# A nanobody against a hemerythrin-like protein

The target is a hemerythrin-like domain-containing protein from Ignavibacteriota, possibly one domain of a longer chain: MQFLEWNDTYNIGVKEIDNQHRGLFDIISKLFTSRMVEPDGKYFFLTLNKFAEYAQVHFSTEERYMQEAQYPKFEEHQREHNLFIAQVLQYVREVQNKKPDIENKTLVFLKEWYLAHILGTDRDLEIFFKTKGFK

The starting binder is a nanobody (VHH) of 120 residues: DVQLVESGGGLVQAGGSLGLSCAASGTISRILAMGWYRQAPGKQREMVATSFGGGRTLYADSAKGRFTISRDNAKNTVYLQMNSLKPEDTAVYYCNYLALDPDERAGDYWGQGTQVTVSS

Computed backbone of the complex, before any changes:
Amino acid sequence: MQFLEWNDTYNIGVKEIDNQHRGLFDIISKLFTSRMVEPDGKYFFLTLNKFAEYAQVHFSTEERYMQEAQYPKFEEHQREHNLFIAQVLQYVREVQNKKPDIENKTLVFLKEWYLAHILGTDRDLEIFFKTKGFK
Amino acid sequence: DVQLVESGGGLVQAGGSLGLSCAASGTISRILAMGWYRQAPGKQREMVATSFGGGRTLYADSAKGRFTISRDNAKNTVYLQMNSLKPEDTAVYYCNYLALDPDERAGDYWGQGTQVTVSS
Repeated sequence: MQFLEWNDTYNIGVKEIDNQHRGLFDIISKLFTSRMVEPDGKYFFLTLNKFAEYAQVHFSTEERYMQEAQYPKFEEHQREHNLFIAQVLQYVREVQNKKPDIENKTLVFLKEWYLAHILGTDRDLEIFFKTKGFK
Repeated sequence: DVQLVESGGGLVQAGGSLGLSCAASGTISRILAMGWYRQAPGKQREMVATSFGGGRTLYADSAKGRFTISRDNAKNTVYLQMNSLKPEDTAVYYCNYLALDPDERAGDYWGQGTQVTVSS
């Protein structure tokens, strides 16, 4: 049983974005399982850095679509992306510094944010993109 | 080893401007973030501005609208343009790079700091 189960209702109907949402999902699942494979935390840490890099690529993709479509909530959505990345990088620092229980805190944060973003903020984007005919 | 070198600090009148720069010496493989922090006497070090990949930036509320962070990835250099300076901006300013070295170990690198003093 996976830590996080994929659901097709997570798709917003833009293929490039949907593929990247699946990619983020896969990396979060890998972060969860990494703790069983390597107890000293090095693999978790490297995977978290890869997650942070992939998330930035994904946010840039979403933002490009938003700008092309003249999405009225672009600045609000971009701010949510920037705050998330800043928090992830703070977790990177704390994992490097071996703060107690930080891997669990990181996983809970990523799971909760991912679901809230997909099911919340990106739903507004899905509705808007349908009015513009984006696929 | 990586060393960070800040420059551009000094004394300036309130309302004035200063530009800070920070260059990395040595080899840095992958840079996750470059940023500026400051510490006034008796206070904790605080984030002023951070530059992420893809042109993303985050500013402290006290800096927003007055300060601009930028970076030159080819030179591994981060800049902070500070406008409309206030006496409250007086602090030692530190640059920070969060990066992986060639052996994929995280590096949280800090400069020695540069003093910025804003007189009333």

Residues are numbered sequentially along each chain, not by an antibody scheme. All structures and binding effects here are computed, not measured.

The site is helical. Target residues I85, A86, L89 and V92 form a hydrophobic strip, with F45 and L46 nearby and polar residues such as E53, E63, N82 and R93 around them. The binder's CDR2 reaches the strip with F52 and pairs R56 with target E63. Its CDR3 lays L98 on the strip and pairs D108 with target R93. Each variant is compared with the working design, the best so far.

## G53→E and L98→F

Relative to the starting binder, G53→E with L98→F strengthens the predicted association. Binder position 53 loses its backbone hydrogen bond to target Q56, while binder Y59 gains one to target R79. In CDR3, F98 keeps the leucine's contacts with target V92 and R93, though not L89. A flat ring may cover this surface better, but neither mutation is tested alone. Both enter the working design.

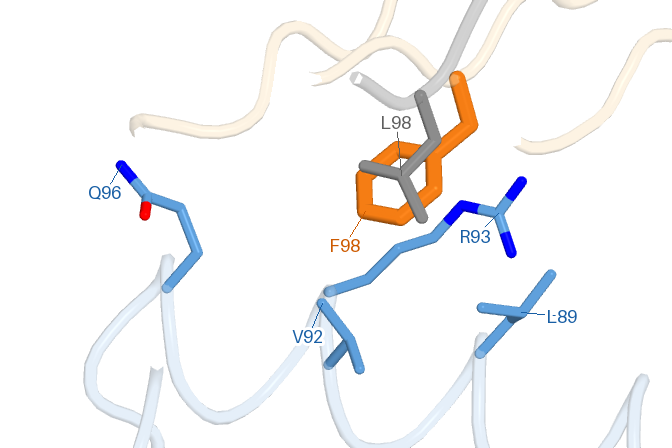
L98→F beside target L89, V92, R93 and Q96, with the old side chain gray, the new one orange and target residues blue. Dashes in these pictures mark polar contacts in a single prediction; the text goes by what most predictions agree on, which may be fewer bonds.

## F98→W and L100→N

For binding to the target, F98→W with L100→N is predicted to be strongly detrimental. Binder F98 rests on target V92 and R93, and binder L100 on target F45, but the variant cannot be placed reliably. An oversized ring or a polar amide against F45 could be responsible. The working design stays.

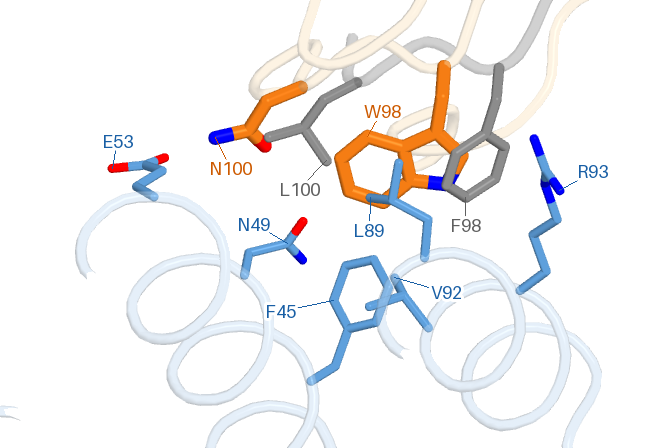
F98→W and L100→N with target F45, N49, E53, L89, V92 and R93.

## Y59→N and E104→K

The variant carrying Y59→N and E104→K is predicted to be a roughly equivalent binder. Binder position 59 still bonds to target R79 through its backbone, which needs no particular side chain. Binder position 104 exchanges contact with target L46 for a backbone hydrogen bond to target Q96. Neither mutation is kept.

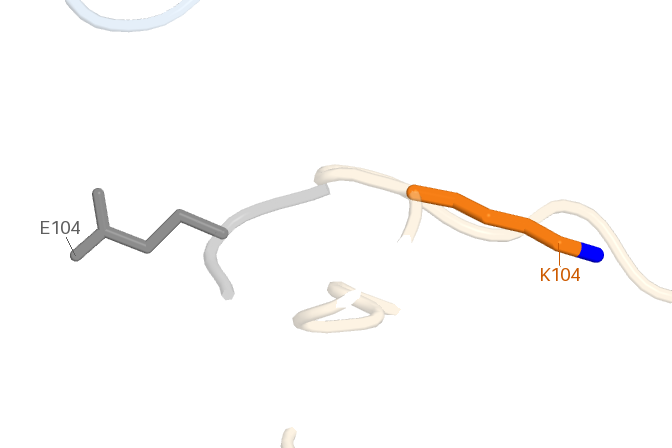
E104→K, with the old binder laid onto the new pose and no target residue near enough to draw.

## G54→S and E104→D

Under G54→S and E104→D, predicted affinity goes down. Binder G54 only grazes target Q56, whereas serine lies against it and forms a hydrogen bond. Binder D104 keeps the contact with target L46, and binder A106 gains a backbone bond to target Q96. These contacts do not explain the decline, and the pair is dropped.

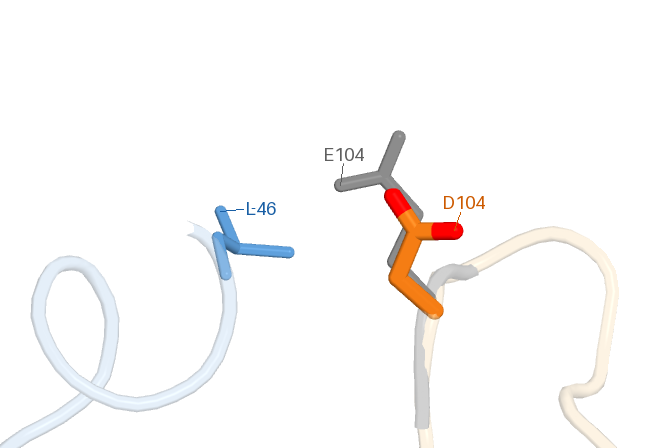
E104→D beside target L46.

## L32→K and L100→I

L32→K with L100→I is favorable for predicted binding. In CDR1, K32 retains the leucine's contact with target L89 and adds a salt bridge to target E53. Lysine plausibly suits this border because its hydrocarbon stem can touch the strip while its charged tip reaches the acid. Binder position 100 moves from target F45 to N49. Both mutations are carried forward and share the credit.

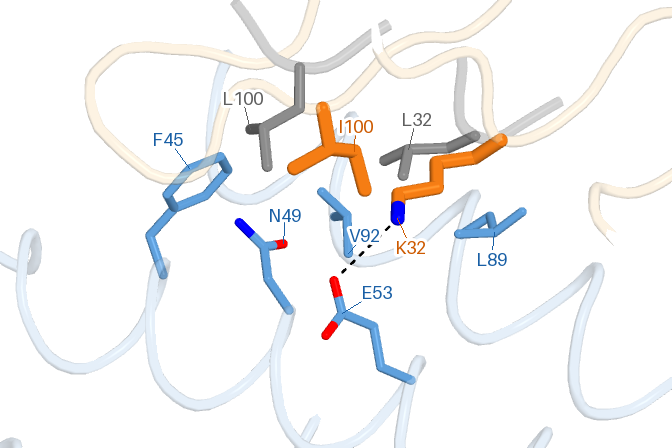
L100→I and L32→K with target F45, N49, E53, L89 and V92.

## F52→L and I100→D

Relative to the working design, F52→L with I100→D greatly weakens the modelled association. Binder F52 spans target I85, A86 and L89; leucine keeps only L89 of these and touches target Q56. Binder D100 leaves target N49 and brings a negative charge near target E53. Binder T57 and Y59 also lose their backbone bonds. Poorer packing and repulsion may both contribute, and neither mutation is kept.

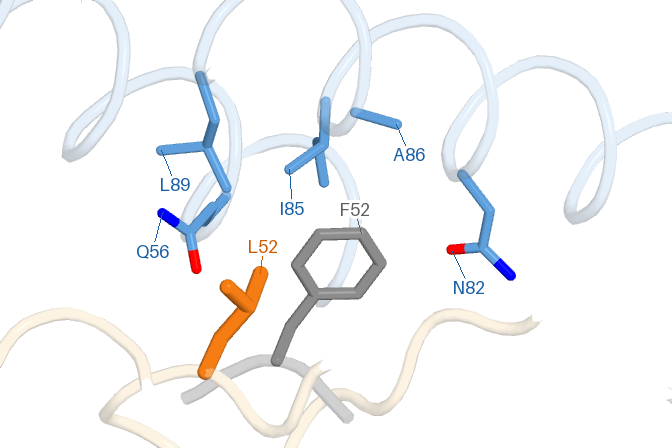
F52→L with target Q56, N82, I85, A86 and L89.

## F98→Y and R105→Y

F98→Y with R105→Y is expected to be strongly detrimental to binding. In the working design, F98 touches target L89, V92 and R93, but tyrosine holds only R93. Binder position 105 loses a faint contact with target Q96. The added hydroxyl at 98 may sit poorly on the hydrophobic strip. The variant is set aside.

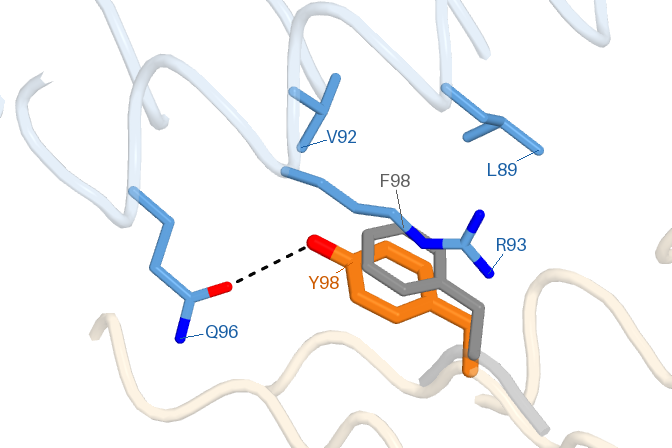
F98→Y with target L89, V92, R93 and Q96.

## F98→Y and A106→S

Combining F98→Y with A106→S gives an impaired binder in the prediction. Here binder Y98 touches target V92 and R93 and hydrogen-bonds to Q96, but again leaves L89. Binder S106 brushes target Q96 and N97, where alanine brushes F45 and Q96. Two losses with tyrosine suggest that position 98 prefers an unsubstituted ring, without isolating the effect. The working design stands.

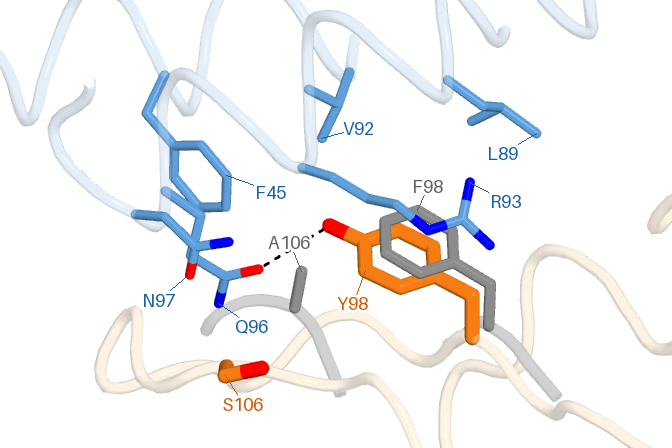
F98→Y and A106→S with target F45, L89, V92, R93, Q96 and N97.

## F52→Y and L58→M

Under F52→Y and L58→M, computed affinity falls sharply. Binder Y52 still covers target I85, A86 and L89, and binder M58, like leucine, meets target N82 and L83. Nearby, however, hydrogen bonds from binder R56 to target S60 and binder Y59 to target R79 disappear. The new side chains may unsettle a closely fitted CDR2. Both are discarded.

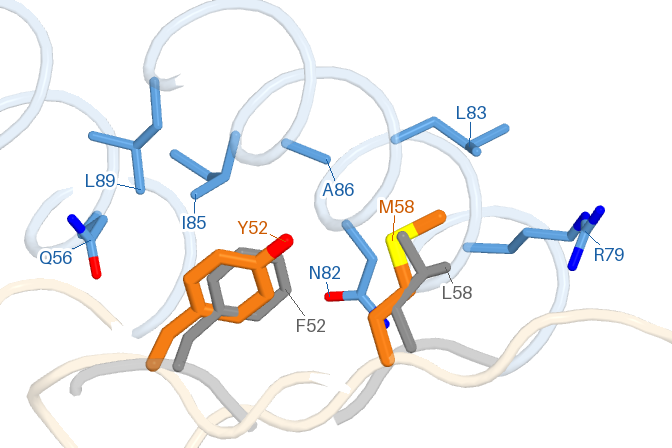
F52→Y and L58→M with target Q56, R79, N82, L83, I85, A86 and L89.

## E104→D and G107→R

E104→D with G107→R is predicted to favor binding. Binder E104 only skims target F45 in the working design, while the shorter aspartate settles against target L46. Neither glycine nor arginine at binder position 107 makes a lasting target contact, and binder N96 loses its hydrogen bond to target R93. The contacts leave the gain largely unexplained, and E104→D has already appeared in a losing pair. Both mutations join the working design.

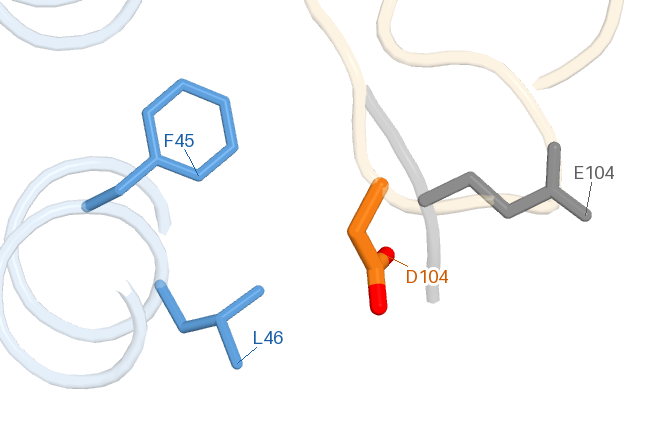
E104→D with target F45 and L46.

## D104→E and A106→L

Against the new working design, D104→E with A106→L greatly weakens the predicted association. Binder L106 keeps alanine's contact with target F45 and backbone bond to Q96, and also reaches V92. Yet binder position 104 loses target L46, and binder K32 loses target L89. The larger side chain at 106 may displace its neighbors. Neither mutation is retained.

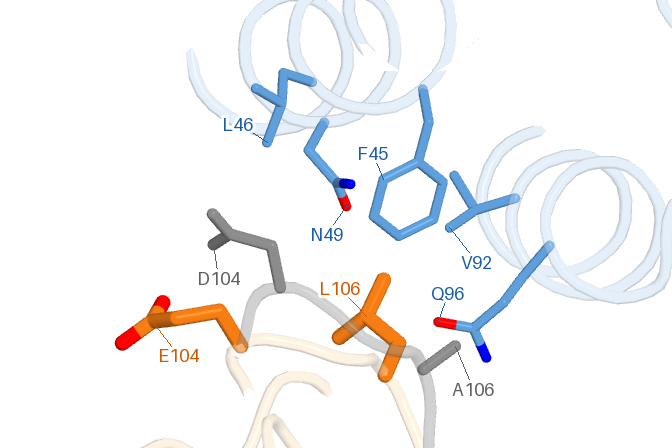
A106→L and D104→E with target F45, L46, N49, V92 and Q96.

## L58→F and R105→K

For binding, L58→F with R105→K is computed to be detrimental. Binder F58 meets the same target residues as leucine, N82 and L83. Binder K105 keeps a faint contact with target Q96 but not F45, and binder R56 no longer lies against target Q56. Such small changes offer no clear cause. The working design is unchanged.

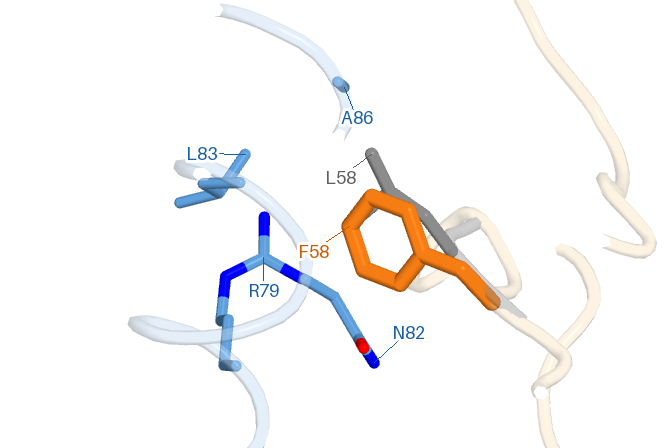
L58→F with target R79, N82, L83 and A86.

## I100→L and A106→L

The I100→L and A106→L variant is predicted to be a severely impaired binder. Binder position 100 loses target N49 and finds no replacement. Binder L106 merely repeats alanine's contacts with target F45 and Q96, while binder D104 comes away from target L46. Both variants with L106 lose that L46 contact, which suggests crowding in CDR3. The pair is dropped.

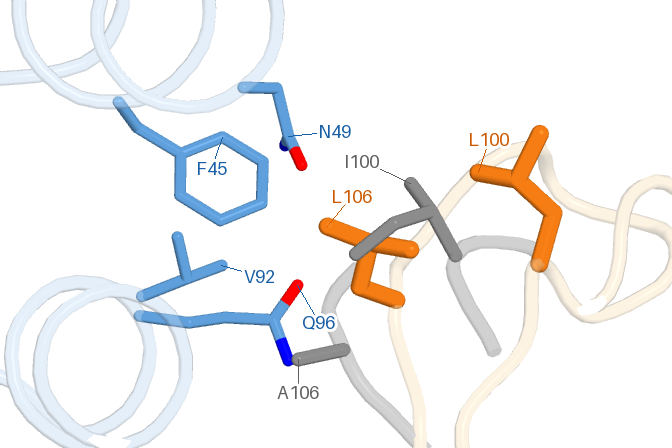
A106→L and I100→L with target F45, N49, V92 and Q96.

## E53→R and R105→L

Under E53→R and R105→L, expected affinity goes down. The binder's E53 lies near the target's own E53, and arginine turns this repulsive pairing into a salt bridge. Binder L105 grazes target Q96 but no longer F45, and binder R56 shifts its packing from target Q56 to I85. An exposed salt bridge may earn little in water, or losing R105 may outweigh it. Neither mutation is kept.

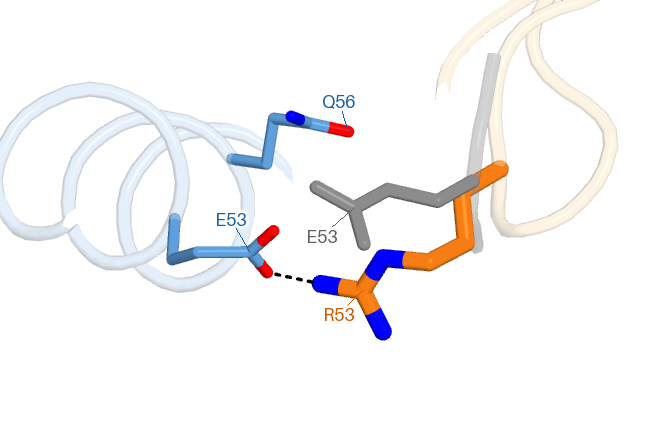
Binder E53→R with target E53 and Q56.

## Y59→W and F98→D

Y59→W with F98→D is highly unfavorable for predicted binding. Binder Y59 bonds through its backbone to target R79, and binder F98 rests on target L89 and R93, but the variant yields no trustworthy complex. Replacing a ring with a charge on the hydrophobic strip is the likelier cause, even with R93 nearby. The working design remains.

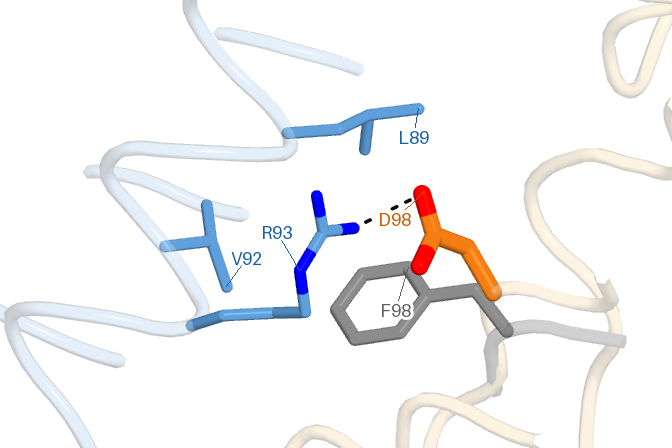
F98→D with target L89, V92 and R93.

## K32→T and F98→V

Relative to the working design, K32→T with F98→V markedly weakens the modelled association. Binder T32 loses both the salt bridge to target E53 and the contact with L89, and binder V98 loses target L89 and R93. The pose shifts, and binder A106 gives up its bond to target Q96. Both replacements are probably too short to reach, and both are discarded.

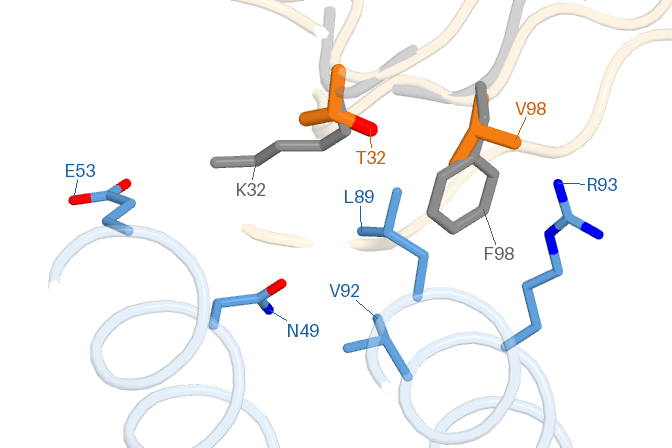
F98→V and K32→T with target N49, E53, L89, V92 and R93.

## R56→Y and R105→D

R56→Y with R105→D is predicted to be very detrimental to binding, and no reliable pose emerges. Binder R56 lies along target Q56, hydrogen-bonds to S60 and N82, and forms a salt bridge with E63. Tyrosine lacks the charge and multiple donors for that network. Binder R105 touches the target only lightly, although reversing its charge may also matter. The variant is set aside.

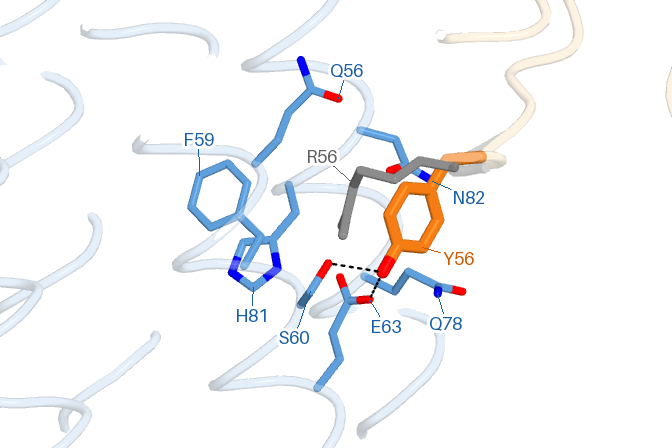
R56→Y with target Q56, F59, S60, E63, Q78, H81 and N82.

## L58→V and D104→N

The variant with L58→V and D104→N is a much poorer binder by prediction. Binder L58 sits against target N82 and L83, whereas the shorter valine only brushes L83 and A86. Binder N104 keeps target L46, but binder K32 loses target L89 and binder R56 loses target Q56. Lost reach at 58 is a plausible cause. Neither mutation is carried forward.

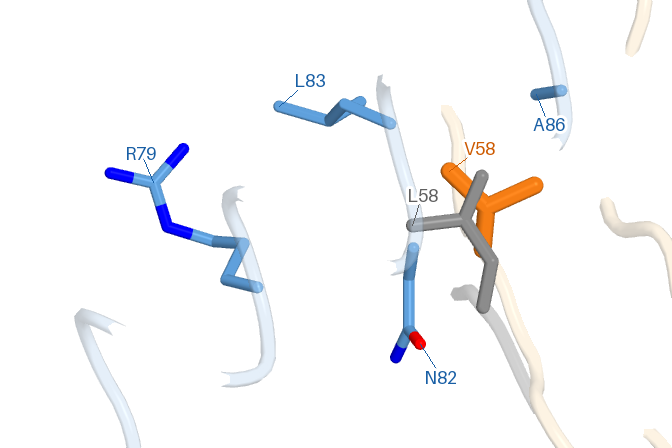
L58→V with target R79, N82, L83 and A86.

## What the target wants from a binder

The best design carries L32→K, G53→E, L98→F, L100→I, E104→D and G107→R. Its interface is modelled with confidence, and it is predicted to bind far better than the starting nanobody.

Final sequence: DVQLVESGGGLVQAGGSLGLSCAASGTISRIKAMGWYRQAPGKQREMVATSFEGGRTLYADSAKGRFTISRDNAKNTVYLQMNSLKPEDTAVYYCNYFAIDPDDRARDYWGQGTQVTVSS

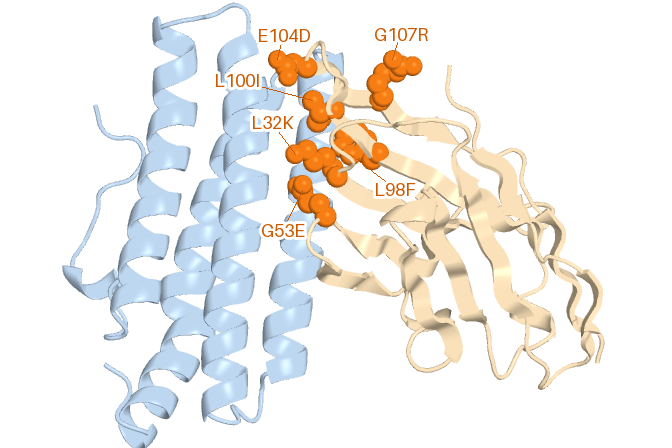
The final complex, with the target pale blue, the binder pale orange and side chains that differ from the start as orange spheres.

Since the mutations come in pairs, preferences at single positions are inferences. The predictions favor phenylalanine at binder positions 52 and 98, covering target I85, A86, L89 and the stem of R93. Every variant replacing either ring fares worse, whether with something smaller, larger or more polar. Leucine at binder position 58 appears to fit target N82 and L83 better than methionine, phenylalanine or valine.

Around this core, the predictions favor long, positively charged binder side chains facing the target's acids: K32 at E53, and R56 at E63 with its neighboring hydrogen bonds. Binder D61 and D108 pair with target R79 and R93, though neither is varied. Binder T57 and Y59 contribute through the backbone. In CDR3, the favored arrangement has I100 against target N49, D104 against L46 and a small A106 beside F45 and Q96.

The predictions argue against polar or acidic residues at binder position 100, bulk at 106, and shortening the side chains that reach the hydrophobic strip. Binder R105 is best left alone despite its faint contacts, since every pair that replaces it loses ground. An added hydrogen bond or salt bridge is not enough to expect tighter binding, especially when the surrounding packing is disturbed.